Researcher: The target is a phage tail assembly protein from Halomonas, possibly just one domain of it, and the binder is a nanobody.

Target sequence: MAEILNLDDLNNVLKQFKFQGSVYDICEISLGDFIALTAEQKTMEAKSKAGGITEAELVESYRRNVMRMIPTITADVLDKMTMRQVKTLLDFINAAALEEQLDEDQAKK

Starting nanobody: EVQLLESGGGLVQPGGSLRLSCAASGRTIDLFRLAWFRQAPGKERELVSEIRLNGSTYYADSVKGRFTISRDNSKNTLYLQMNSLKPEDTAVYYCNAGYRFLPFSLEYWGQGTLVTVSS

What is the site like?

Modeller: It is mostly helical, with a few loop residues. Every structure and binding effect here is a model's prediction, not an experimental finding. Numbering is sequential along each chain, with no antibody scheme. Each round mutates the template, meaning the best nanobody so far, and is compared with it.

Researcher: Is complex formation favoured or disfavoured by L53W, in CDR2?

Modeller: Disfavoured, by prediction. Neither the starting nanobody nor this bulkier variant settles into a reliable position on the target, so contacts cannot explain the difference.

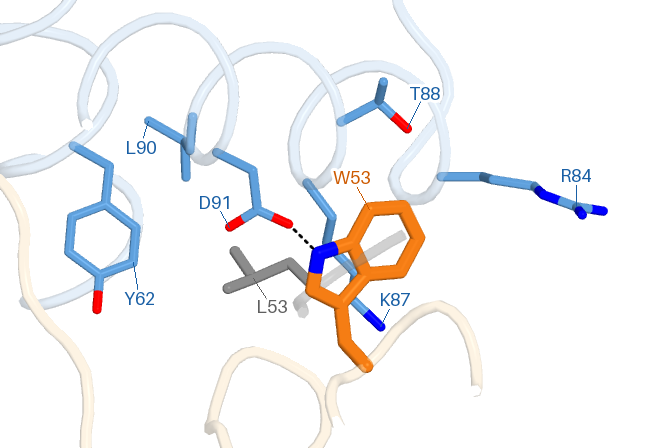
L53W near target Tyr62, Lys87 and Asp91, with the old side chain gray, the new one orange and target residues blue. Dashes in these pictures mark polar contacts in a single prediction; some don't hold up in repeat predictions, and the text doesn't count them.

Researcher: Is R27Q, in CDR1, likely to make the binder stickier?

Modeller: Yes, likely stickier, and this becomes the template. A credible complex now appears, with Gln27 resting against target Ile53 and hydrogen-bonding to its backbone. A neutral amide may suit that loop better than a long, charged arginine.

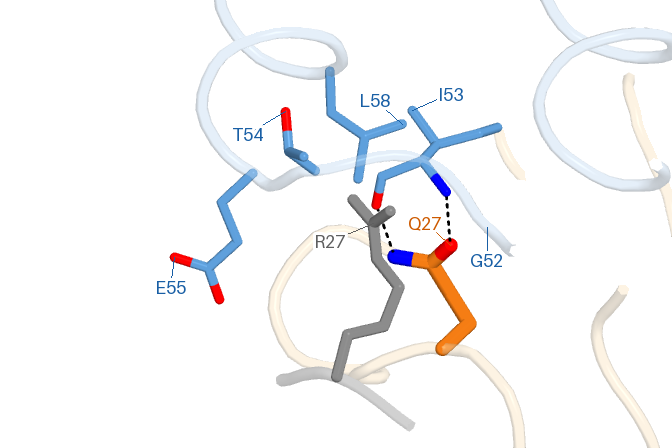
R27Q beside target Gly52, Ile53 and Glu55.

Researcher: If the binder carried R52F in CDR2, with Y99A, F101W and S105T in CDR3, would binding get stronger?

Modeller: No, it is predicted to weaken. Tyr99 lies against target Met44, Leu58, Ser61 and Tyr62, hydrogen-bonding to Ser61 and the Leu58 backbone, whereas alanine only grazes the surface. Trp101 gains contacts, Thr105 loses a backbone hydrogen bond to target Gln41, and position 52 stays marginal. Losing the tyrosine is a plausible cause, but it isn't isolated.

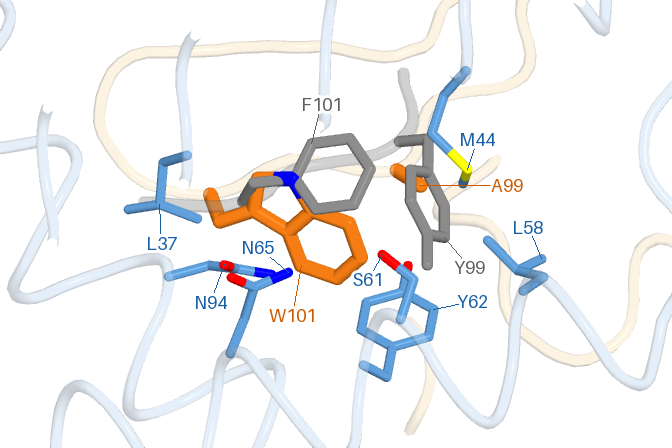
F101W and Y99A among target Met44, Leu58, Tyr62 and Asn65.

Researcher: Should L53F, N54R and Y58D in CDR2, plus F101L, go into affinity maturation?

Modeller: No; they seem to undermine predicted binding badly, leaving no dependable complex. In the template, Leu53 touches target Lys87, Leu90 and Asp91, and both it and Asn54 make backbone hydrogen bonds to Asp91. Enlarging both may disturb that fit, though the other mutations could also be responsible.

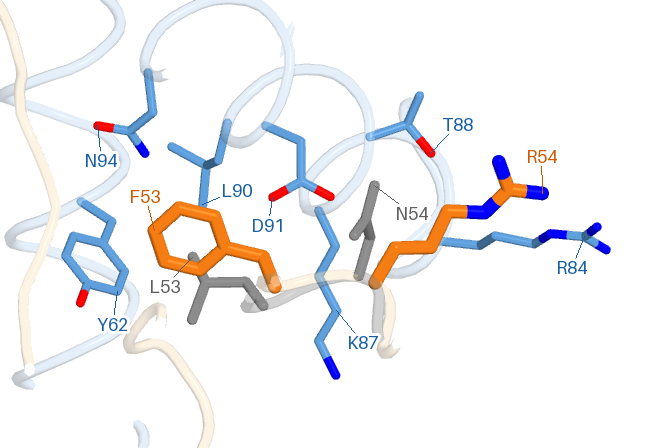
L53F and N54R near target Lys87, Thr88 and Asp91.

Researcher: Does F104W, in CDR3, favour or disfavour complex formation?

Modeller: Neither; predicted formation is about the same, so the template stays. Phe104 meets target Phe34, Leu37 and Gln41. Tryptophan trades Phe34 for Met44, which binder Tyr99 lets go. The larger ring seems to redistribute contacts without a net gain.

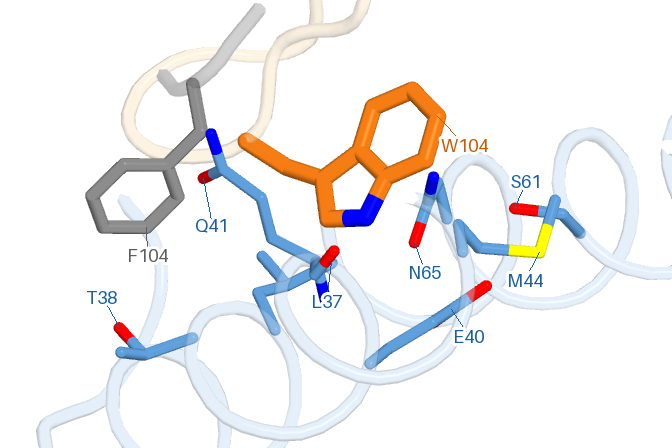
F104W beside target Leu37, Gln41 and Met44.

Researcher: Now that the template has Gln27, is L53W likely to make it stickier?

Modeller: No, likely much less sticky. Leucine's fit against target Lys87, Leu90 and Asp91 gives way to no reliable placement at all. The large indole may be hard to accommodate with the rest of this template unchanged.

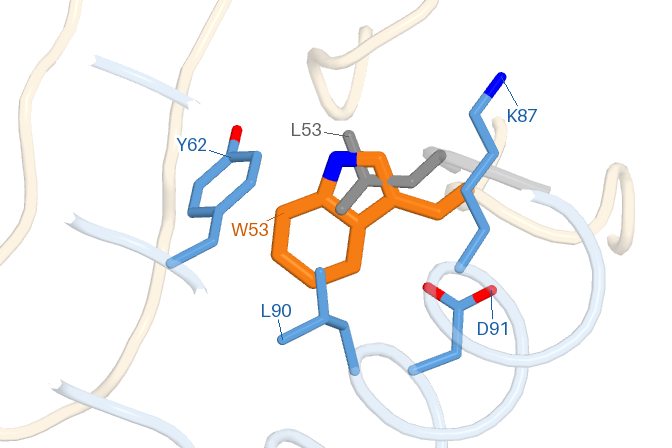
L53W among target Tyr62, Lys87, Leu90 and Asp91.

Researcher: Would binding get stronger with Y99F?

Modeller: No, it is expected to weaken. The ring still lies against target Met44, Leu58 and Tyr62, but the hydrogen bonds to Ser61 and the Leu58 backbone vanish. Only the hydroxyl is removed, which suggests that it contributes here.

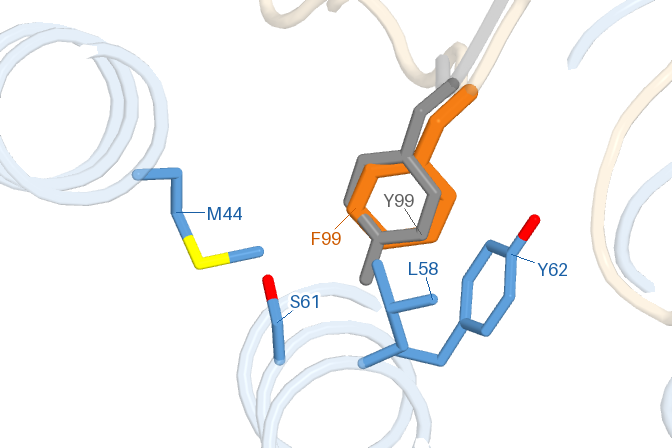
Y99F among target Met44, Leu58, Ser61 and Tyr62.

Researcher: Do Q27I, L53V, Y58S and F101Y belong in affinity maturation?

Modeller: No; predicted binding suffers greatly, and the nanobody has no settled position. Isoleucine cannot reproduce glutamine's side-chain hydrogen bonding beside target Ile53, and valine has less reach than Leu53. Either might matter, but the mutations can't be separated.

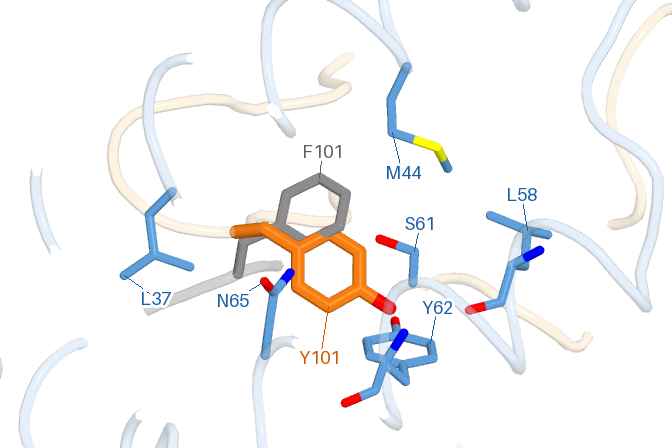
F101Y overlaid on the template's pose, near target Ser61, Tyr62 and Asn65.

Researcher: Is complex formation favoured by D30K, in CDR1?

Modeller: Favoured, in the prediction, and it is carried forward. Asp30 forms a salt bridge with target Lys87 but sits close to the like-charged Glu55. Lysine gives up that bridge and pairs with Glu55, probably turning repulsion into attraction. Binder Asn54 also gains a hydrogen bond to target Thr88.

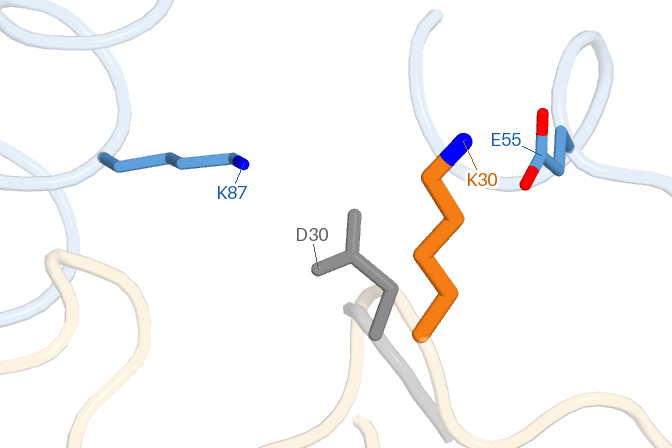
D30K with target Glu55 and Lys87.

Researcher: Is Q27E likely to make the binder stickier?

Modeller: No, likely less sticky. Glutamate touches target Ile53 but loses the hydrogen bond to its backbone. Despite the similar shape, a carboxylate lacks the amide's hydrogen donor, which may be what this loop needs.

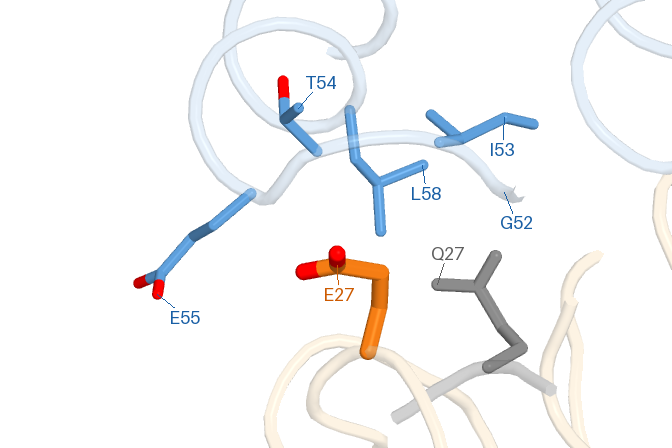
Q27E beside target Gly52, Ile53 and Glu55.

Researcher: If the binder carried F104V, would it bind more strongly?

Modeller: No, the model has it weakening. Valine keeps phenylalanine's contact with target Gln41 and adds Leu37, while binder Arg100 gains a backbone hydrogen bond to target Asn94. Those contacts don't explain the decline. Since tryptophan is tolerated, a broad ring may simply cover this patch better.

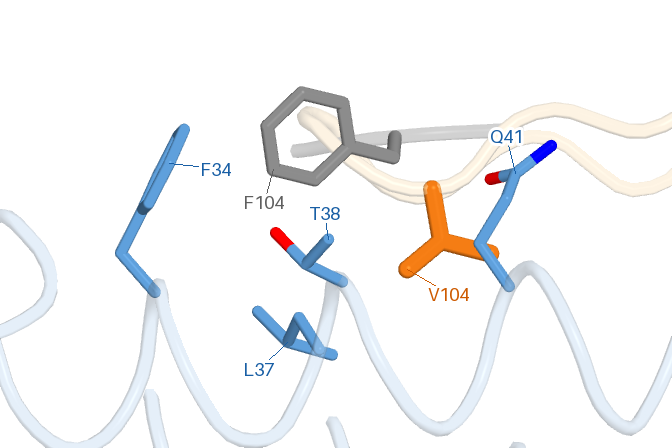
F104V near target Phe34, Leu37 and Gln41.

Researcher: Should N54M, F104I, S105A and Y108P go into affinity maturation?

Modeller: No; they seem to damage predicted binding severely, and no trustworthy complex remains. Together they remove an aromatic ring at 104, Asn54's hydrogen bond to target Thr88 and CDR3 Tyr108's to target Ser48. Proline could also reshape the loop. None can be blamed individually.

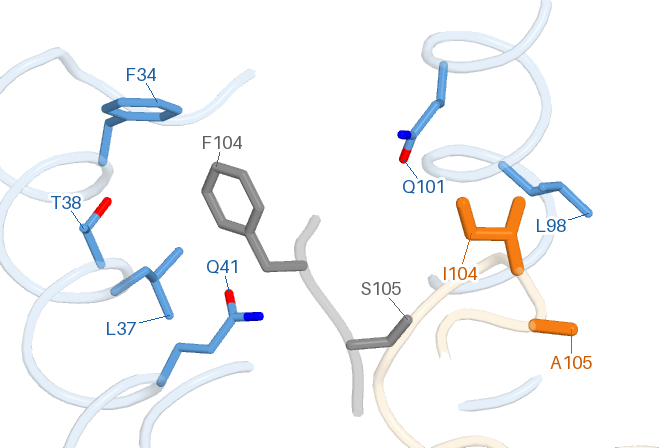
F104I and S105A overlaid on the template's pose, near target Leu37, Gln41 and Leu98.

Researcher: Is complex formation favoured or disfavoured by R100G, in CDR3?

Modeller: Favoured, by prediction, giving a new template. Arginine only brushes target Asn94, and glycine makes little contact either. The gains are next door: Phe101 reaches target Asn94, Leu102 meets target Leu98, and Tyr99 hydrogen-bonds to the target's Tyr62 backbone, although Phe104 no longer presses against Gln41. Dropping the side chain may let the loop sit closer.

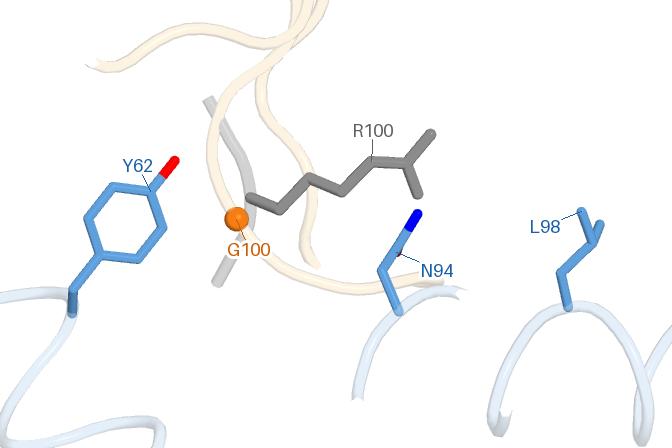
R100G near target Tyr62, Asn94 and Leu98.

Researcher: Are G26D in CDR1, F101R, F104E and L106F likely to make it stickier?

Modeller: No, likely far less sticky. Phe101 contacts target Asn65, Leu90, Ile93 and Asn94, while arginine reaches only Met69. Phe104 covers target Ile29, Phe34, Leu37 and Thr38, while glutamate keeps only Phe34. Phe106 shifts toward target Ser48, Asp26 finds no steady partner, and Gln27 loses target Ile53. Charges in largely hydrophobic patches are a plausible, unisolated cause.

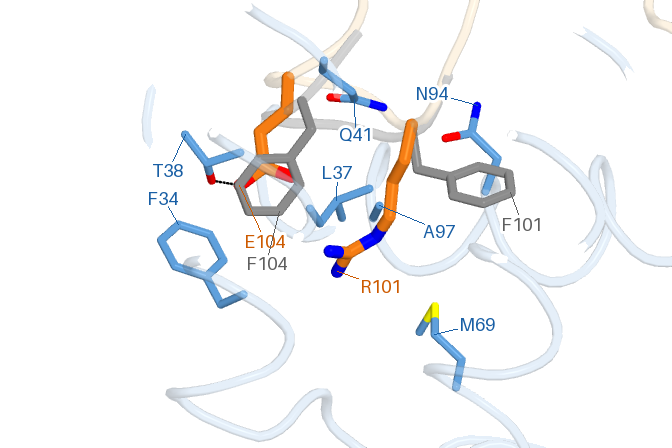
F101R and F104E with target Phe34, Leu37, Met69 and Asn94.

Researcher: With L53W, N54S, F104W and L106N, would binding get stronger?

Modeller: Yes, it is predicted to strengthen, and the whole set enters the template. Trp53 keeps leucine's contacts, reaches target Asn94 and hydrogen-bonds to target Tyr62. Ser54 gives up Lys87 and Thr88 but adds a side-chain hydrogen bond to target Asp91. Trp104 hydrogen-bonds to target Thr38, and Asn106 trades leucine's packing for a hydrogen bond to the target's Gln41 backbone. Phe101 gains target Val66 and Met69, though Tyr99 loses its hydrogen bonds.

In earlier templates, L53W alone hurts and F104W alone changes little, so context seems to matter. The smaller Ser54 might make room for Trp53, but no variant isolates that.

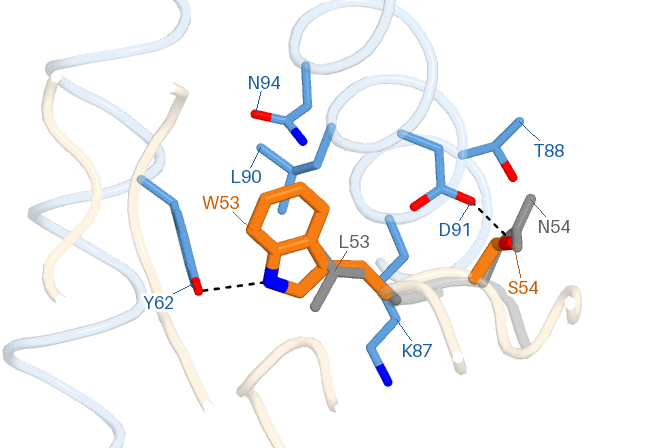
L53W and N54S among target Tyr62, Lys87, Asp91 and Asn94.

Researcher: Should L102N, in CDR3, go into affinity maturation?

Modeller: No; it seems to undercut predicted binding sharply, and the placement becomes uncertain. Leu102 rests against target Leu98 while its backbone hydrogen-bonds to target Asn94. A polar amide is probably a poor substitute in that leucine-to-leucine contact.

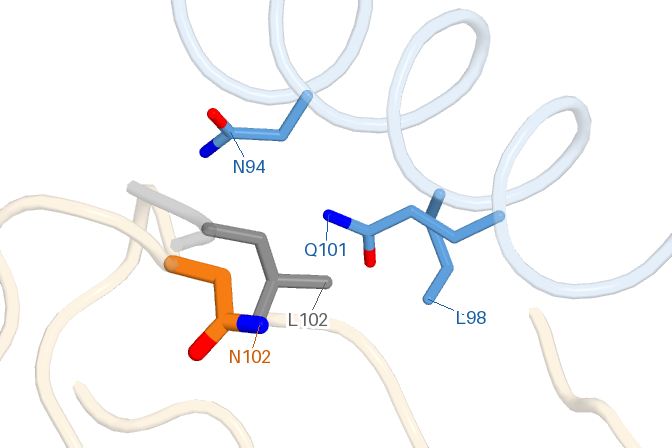
L102N beside target Asn94, Leu98 and Gln101.

Researcher: Do Y99V, F101H, P103Y and W104M favour complex formation?

Modeller: They strongly disfavour it in the model, which finds no convincing complex. Pro103 hardly meets the target but may shape the loop, and the other mutations replace CDR3's well-seated aromatics with smaller or more polar groups. Lost hydrophobic coverage is a reasonable guess for the set.

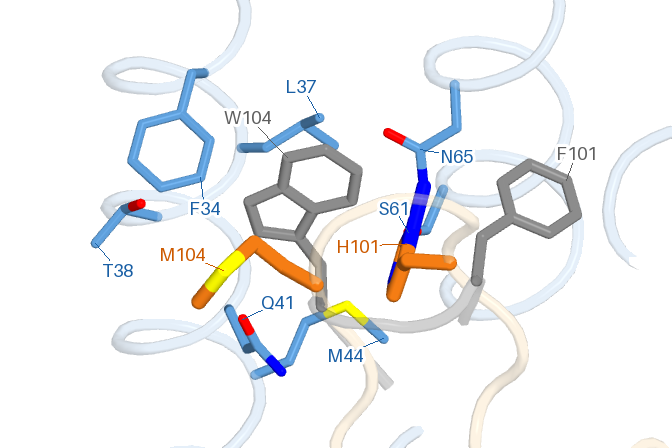
F101H and W104M near target Phe34, Leu37, Thr38 and Asn65.

Researcher: Is L31Y, in CDR1, likely to make the binder stickier?

Modeller: No, likely far less sticky, with no reliable binding position. Leu31 nestles against target Glu55 and Leu58, and its backbone hydrogen-bonds to target Tyr62. Tyrosine may be too large for that spot.

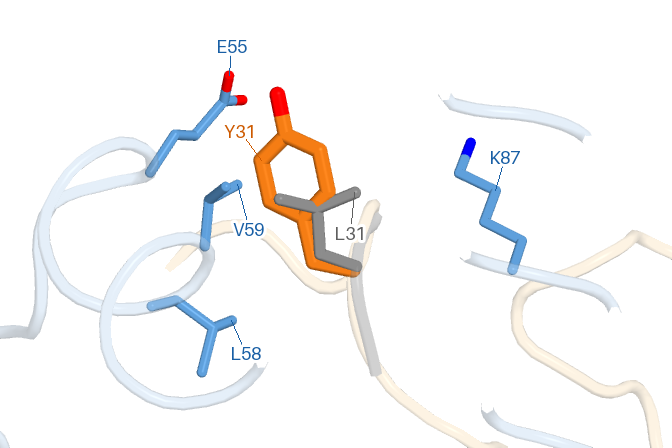
L31Y overlaid on the template's pose, near target Glu55, Leu58 and Val59.

Researcher: If the binder carried G100K, would binding get stronger?

Modeller: No, it is predicted to weaken greatly, and the complex is no longer well defined. Gly100 only skims target Tyr62 and Asn94. Lysine, like the original arginine, does worse, suggesting that a long, positive side chain interferes with how the loop sits.

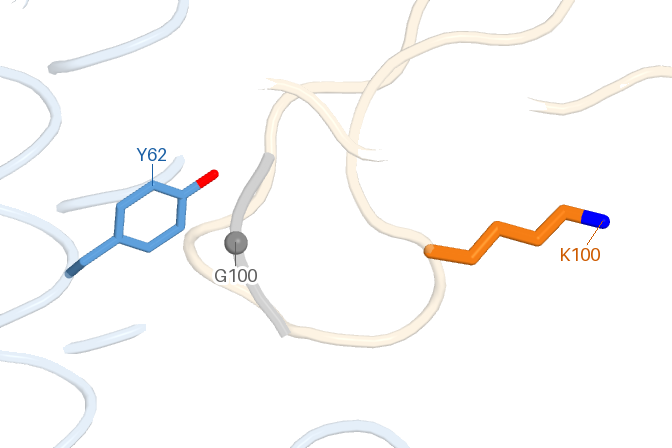
G100K overlaid on the template's pose, beside target Tyr62.

Researcher: Which design is best overall?

Modeller: The one carrying R27Q, D30K, L53W, N54S, R100G, F104W and L106N. Its predicted binding is far better than the starting nanobody's, and its interface is modelled with confidence.

Final nanobody: EVQLLESGGGLVQPGGSLRLSCAASGQTIKLFRLAWFRQAPGKERELVSEIRWSGSTYYADSVKGRFTISRDNSKNTLYLQMNSLKPEDTAVYYCNAGYGFLPWSNEYWGQGTLVTVSS

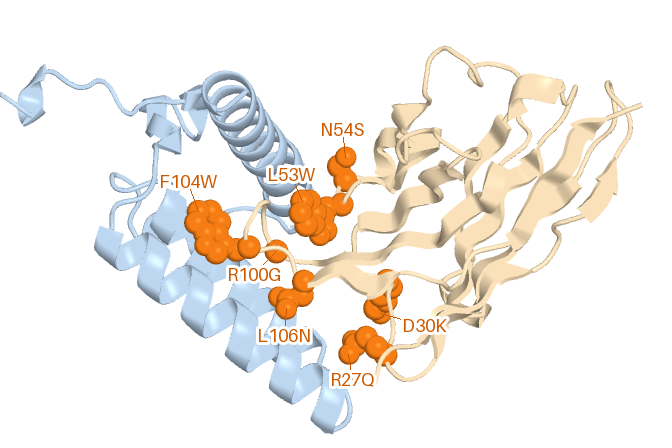
The whole final complex, with the target pale blue, the binder pale orange and side chains that differ from the start as orange spheres.

Researcher: So what does this target want from a binder?

Modeller: The predictions favour a hydrophobic, largely aromatic CDR3. Binder Tyr99 covers target Met44, Leu58 and Tyr62; Phe101 sits among target Val66, Met69, Leu90 and Ile93; Leu102 meets target Leu98; and a large ring at 104 covers target Ile29, Phe34, Leu37 and Thr38. Glycine is preferred at 100.

In CDR1, they favour a neutral amide at 27 for the target's Ile53 backbone, a positive charge at 30 for target Glu55, and leucine at 31. In CDR2, Trp53 and Ser54 engage target Tyr62 and Asp91, but they help only as part of a set with Trp104 and Asn106.

They argue against charge at 27, long positive side chains at 100, removing the hydroxyl at 99, a polar residue at 102, a small one at 104, a bulky ring at 31, and tryptophan at 53 introduced on its own.